User: A tryptophan on one of the target's strands lies against a leucine and a phenylalanine of this nanobody. The target is an archaeal DUF2958 domain-containing protein: MKIPKLYETEETSLEDKMIYQKWELPHVGFYWLIAEYDPNNRLAFGYANLNDDEMAEWGYINIDELEENDAVPVDDWKPVKFGEIER

The starting nanobody, numbered sequentially along its chain, is: EVQLVESGGGLVQPGGSLRLSCTASGMDFSDYHMGWYRQAPGNQRELAATISRDGSTTYADSVKGRFTISRDKNTVYLQMNSLKPEDTAVYYCHLANLDMSIPLRFYWGQGTQVTVSS

How do they meet?

Reply: That tryptophan is target W32. The binder's CDR3 covers it and pairs backbones with target Y60, while CDR1 and CDR2 reach the loop carrying target D52 and M55. Framework Y37 and W108 rest on target V28 and F30. All structures and binding outcomes here come from computation, not measurement.

User: The first trial is S52D + L98T + F106Y. Binder S52 touches target M55, L98 meets target L50, and F106 lies against target W32, L66 and N69. What happens?

Reply: The combination is predicted to weaken binding, and no reliable pose emerges. Each substitution adds polarity beside a hydrophobic target side chain, a plausible cost, though their effects cannot be separated.

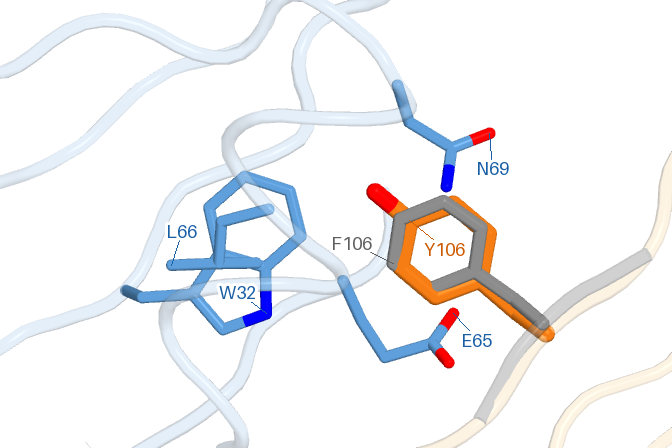
F106Y near target W32, E65, L66 and N69, with the old side chain gray, the new one orange and target residues blue. Only one of the repeated predictions is pictured each time, with dashes for its possible hydrogen bonds; the discussion ignores those that don't recur across predictions.

User: What about H33N + M100R + L104Y? In CDR1, H33 contacts target D52. In CDR3, M100 rests on target F45, W58 and G59, and L104 touches target W32 while pairing backbones with Y60.

Reply: These are expected to reduce affinity. The modelled placement is uncertain, so contacts offer no explanation, although tyrosine might be too bulky beside target W32.

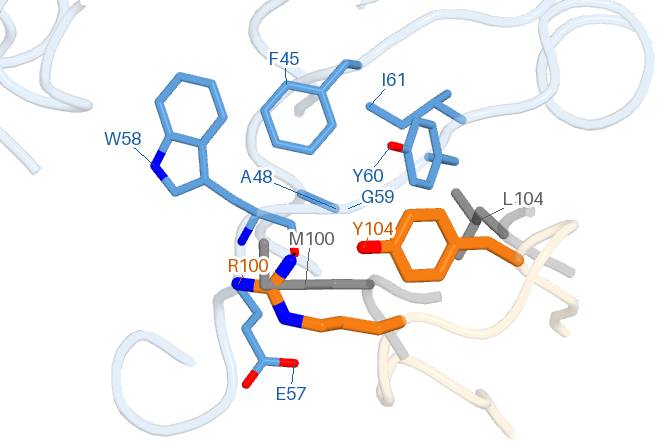
L104Y and M100R with target F45, E57, W58 and Y60.

User: And M100R + S101D + L104Q? M100 and L104 have those same contacts, and S101 has no steady partner.

Reply: This set is predicted to improve binding and becomes the working design. R100 forms a salt bridge with target E57, Q104 hydrogen-bonds to target W32 and keeps the backbone pairing, and D101 grazes target Y60. Framework R45 also gains contact with target V28. Matching polar partners probably helps, but M100R was in the previous trial too, so its companions evidently matter.

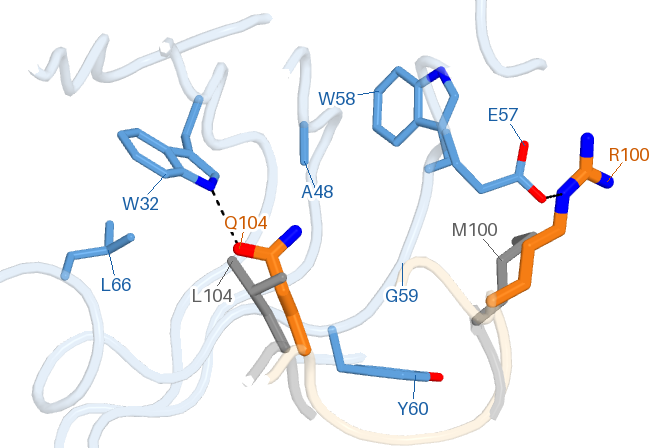
L104Q and M100R with target W32, E57 and Y60.

User: Next is S56Y + R105F + F106D. Binder S56 brushes target M55, R105 has a salt bridge to target E65, and F106 contacts target W32, E65, L66 and N69.

Reply: Binding is predicted to weaken sharply, with no dependable pose. Removing a positive partner for target E65 while putting a carboxylate near it is a likely penalty, as is losing the ring against W32.

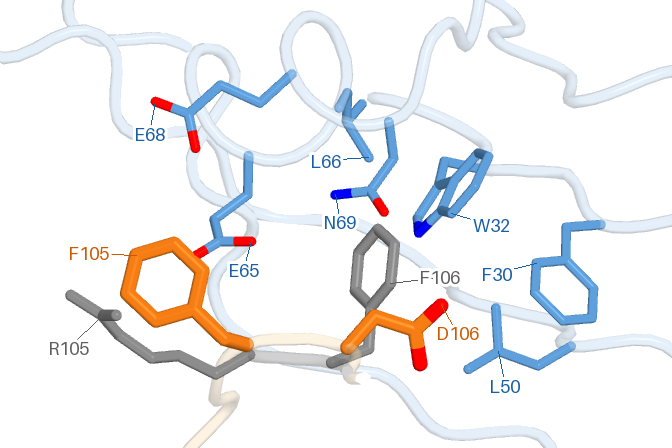
R105F and F106D, laid onto the earlier design's pose, with target W32, E65 and L66.

User: How does H33L + R53S + H94S fare? H33 now touches target M55, R53 has no consistent contact, and H94 sits against target F30.

Reply: It is expected to enhance affinity greatly, and all three substitutions carry forward. L33 spans target L50, D52 and M55, S53 reaches M55, and S94 lets go of F30. Binder Y37 and S56 gain hydrogen bonds to target N51 and E54, respectively, although binder D54 comes near that like-charged E54 and contacts with target L43 and L66 lapse. A closer fit against this loop, with leucine on its hydrophobic side chains, may explain the gain.

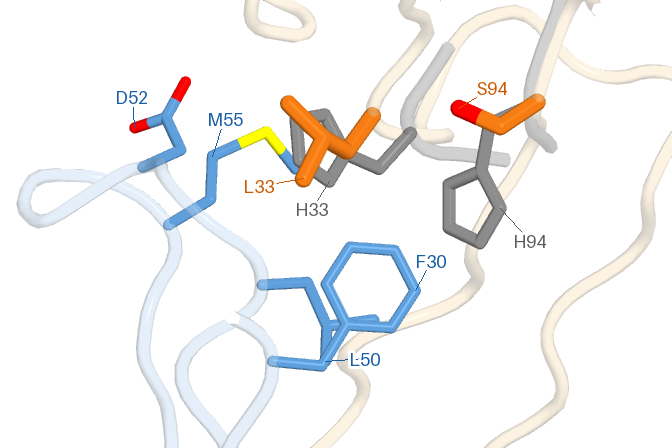
H33L and H94S with target F30, L50, D52 and M55.

User: What of R100Q + D101N + P103D? R100 holds the salt bridge to target E57, while D101 and P103 only skim target Y60.

Reply: The trio is predicted to impair binding severely. The pose is unresolved, but neutral glutamine cannot make that salt bridge, which may contribute.

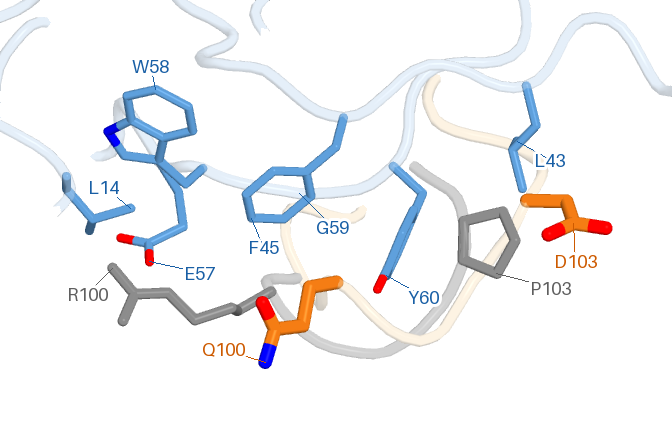
R100Q and P103D with target L43, E57 and Y60.

User: Then S52E + L98K + D99N? Binder S52 touches target M55, L98 lies on target L50 and M55, and D99 grazes target W58 and G59.

Reply: Expected affinity is much reduced, and the model cannot place the binder with confidence. Two charges replace neutral residues beside target M55, where shedding their water would probably be costly.

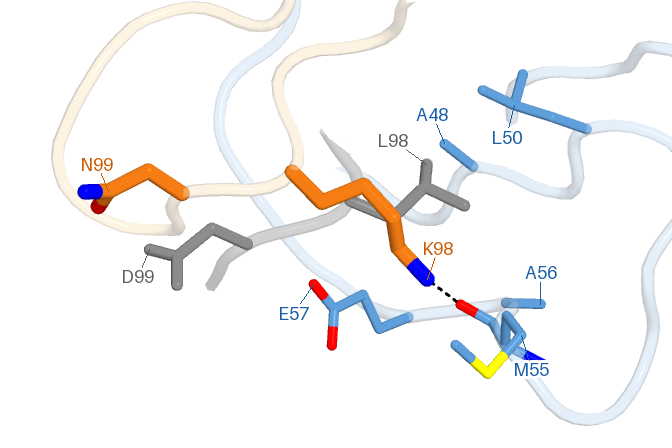
L98K and D99N with target L50, M55 and E57.

User: Consider S53D + P103E. Binder S53 rests on target M55, and P103 makes only glancing contact with target Y60.

Reply: The pair is predicted to strengthen binding and joins the working design. D53 stays on M55, E103 lies against target L43 and hydrogen-bonds to N62, and binder S52 gains a hydrogen bond to target E54. Glutamate's reach may matter, since the shorter aspartate at 103 was in an unfavorable set, though neither was tested alone.

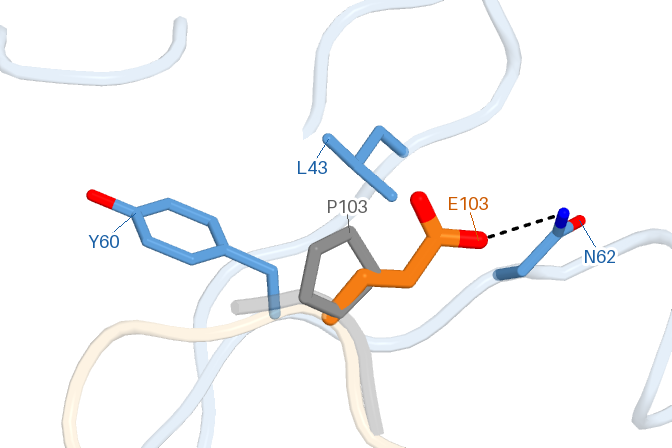
P103E with target L43, Y60 and N62.

User: What comes of S52Y + D53F? Both CDR2 residues touch target M55, and S52 hydrogen-bonds to target E54.

Reply: They are expected to reduce affinity substantially. Y52 keeps M55 but bonds to target D52 instead, and F53 finds no steady partner. Binder L33 loses target D52, and binder Y37 and T50 lose contacts with target N51. The rings probably disturb the fit along this loop, outweighing packing gained at target L25, N62 and L66.

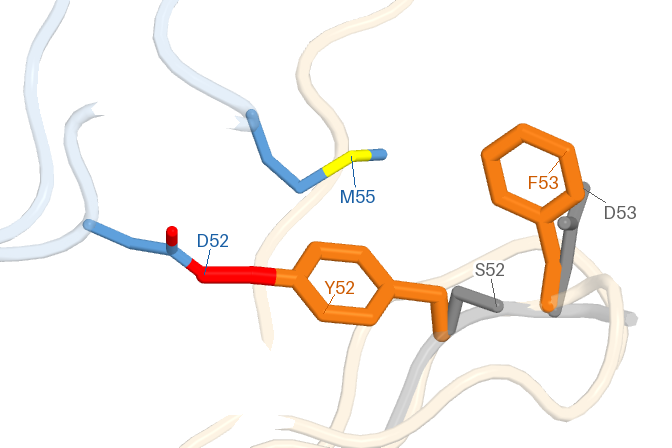
S52Y and D53F with target D52 and M55, the old binder laid onto the new pose.

User: Suppose R100M + E103P restores two starting residues. R100 pairs with target E57, and E103 contacts target L43 and N62.

Reply: This is predicted to weaken binding greatly, leaving no trustworthy pose. The salt bridge and side-chain hydrogen bond both become impossible, so the remodelled CDR3 seems to depend on one or both.

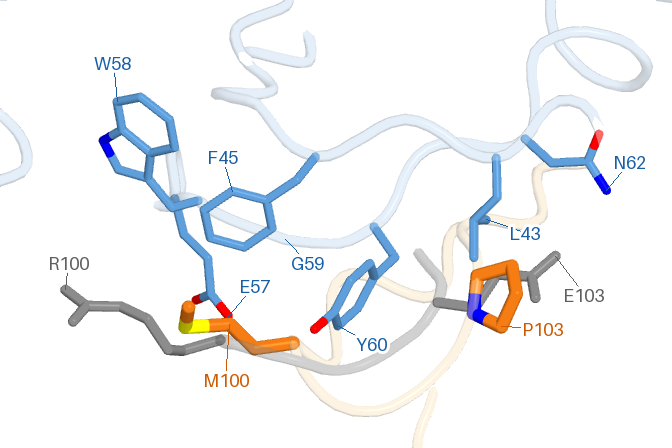
R100M and E103P with target L43, E57 and N62.

User: How about T50S + D53Y + S56D? Binder T50 touches target N51, D53 meets target M55, and S56 hydrogen-bonds to target E54.

Reply: Predicted binding is heavily impaired. S50 just brushes target D52, while Y53 and D56 have no lasting contacts. Binder S52 also loses target E54, and L33 loses target L50. Aspartate at 56 probably repels the glutamate that serine bonded to, even though binder D54's own close approach to it disappears.

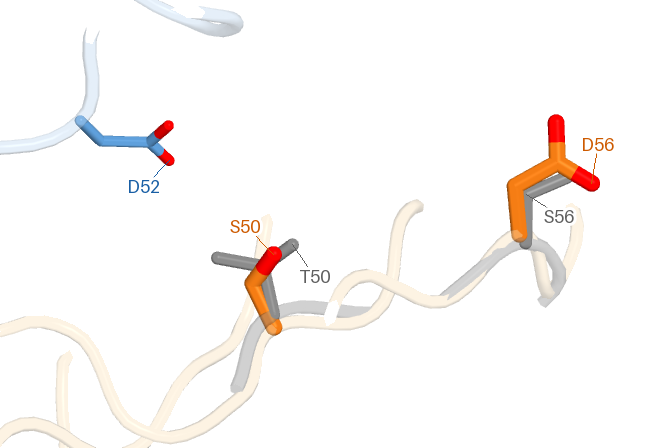
T50S and S56D with target D52, the old binder laid onto the new pose.

User: And T50I + S56F + F106M? T50 and S56 are as just described. F106 contacts target F30, W32, E65 and N69, and its backbone hydrogen-bonds to E65.

Reply: Together they are expected to reduce affinity markedly. No convincing pose is available, but the set removes two hydroxyls beside a polar loop and a ring beside target aromatics, any of which could matter.

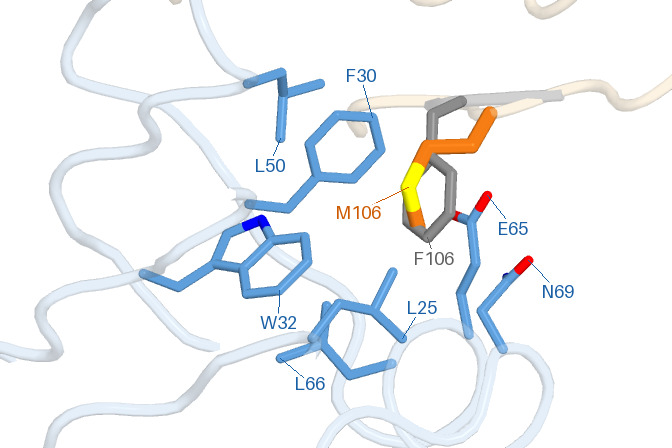
F106M with target F30, W32, E65 and N69.

User: What does T50S + I102N do? T50 sits on target N51, and I102 pairs backbones with target Y60.

Reply: It is predicted to impair binding. S50 and N102 keep only faint contact with those partners, and the binder's R45 packing on target V28 and S52 bond to target E54 disappear. Both old residues are beta-branched and may help hold the local shape.

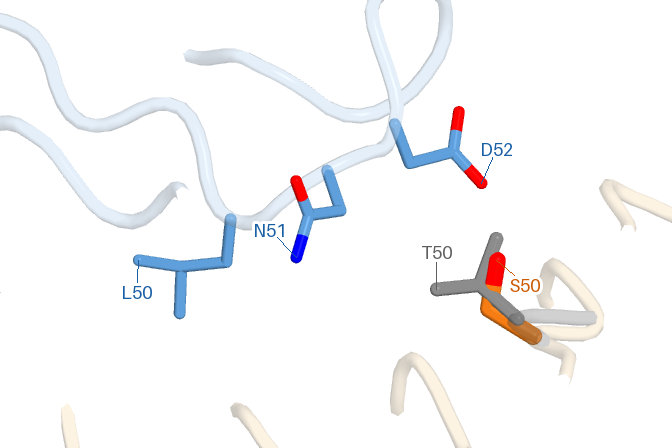
T50S with target L50, N51 and D52.

User: Take D31T + D54E + L98K. Binder D31 skims target M55, D54 lies near target E54, and L98 covers target L50 and M55.

Reply: A large reduction in affinity is expected, with the pose left uncertain. Lysine again replaces leucine at a hydrophobic patch, and the substitution at 54 retains the like charge. Either could contribute.

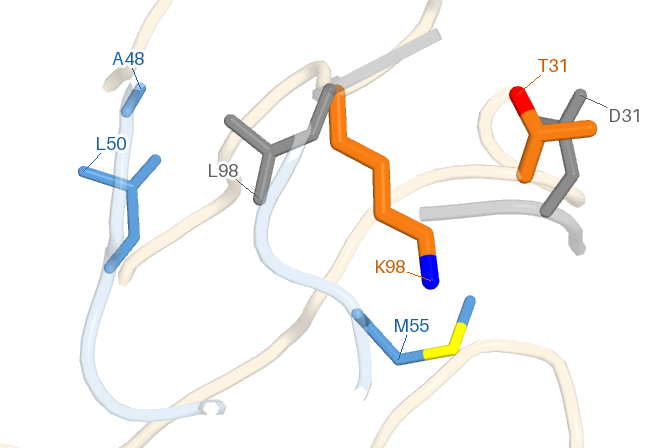
L98K and D31T with target A48, L50 and M55.

User: What about D31I + D101G + Q104E? D31 grazes target M55, and D101 grazes target F45 and the W58 to Y60 stretch. Q104 now touches target G59, bonds to the E57 backbone and pairs backbones with Y60.

Reply: These are predicted to weaken binding considerably. I31 and G101 make only marginal contact. E104 keeps the pairing and bonds to target W32, but sits near target E65, so repulsion is a likely cost. The binder's R45 packing on target V28 and S52 bond to target E54 are also lost.

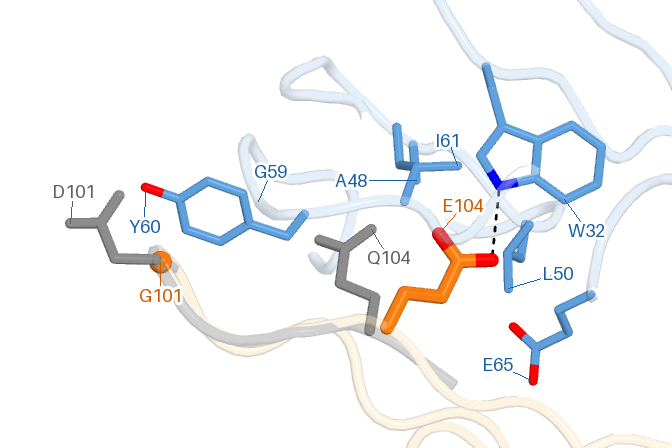
Q104E and D101G with target W32, Y60 and E65.

User: And R100Q + E103L + F106I? R100 pairs with target E57, E103 meets target L43 and N62, and F106 contacts target F30, W32, E65 and N69.

Reply: The set is predicted to impair binding strongly. CDR3 shifts: Q100 and L103 pair backbones with target Y60, L103 lies along target E57 to I61, and Q104 moves to target N62 and E65. I106 retains only target F30 and W32. The new contacts apparently cannot make up for those lost, including the salt bridge.

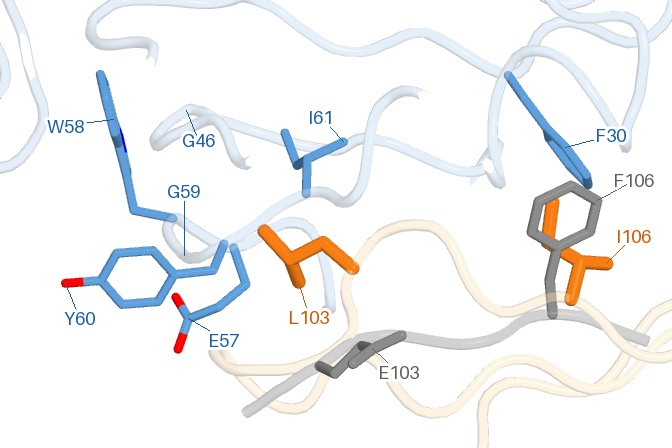
E103L and F106I with target F30, E57 and Y60, the old binder laid onto the new pose.

User: Which design is best overall, and what does this target want?

Reply: The best carries H33L + R53D + H94S + M100R + S101D + P103E + L104Q. Its modelled interface is confident, and it is predicted to bind far more strongly than the start: EVQLVESGGGLVQPGGSLRLSCTASGMDFSDYLMGWYRQAPGNQRELAATISDDGSTTYADSVKGRFTISRDKNTVYLQMNSLKPEDTAVYYCSLANLDRDIEQRFYWGQGTQVTVSS

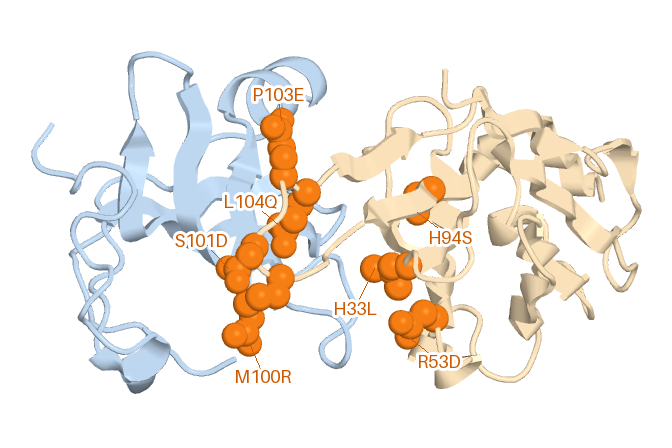
The whole final complex, target pale blue and binder pale orange, with side chains that differ from the start as orange spheres.

Substitutions came in groups, so individual preferences are inferences. In CDR3, the predictions favor arginine at 100 for target E57, glutamate at 103 for target N62, and I102 and neutral Q104 pairing backbones with target Y60. They favor retaining binder R105 near target E65, and binder F106, Y37 and W108 over the patch formed by target V28, F30 and W32.

Against the target's L50 to M55 loop, they favor leucines at binder 33 and 98, threonine at 50, serines at 52 and 56 to bond with target E54, and a small residue at 53. They argue against aromatic rings at these CDR2 positions, polar or charged replacements for L98, and acids at binder 52, 56, 104 or 106, close to target E54 or E65.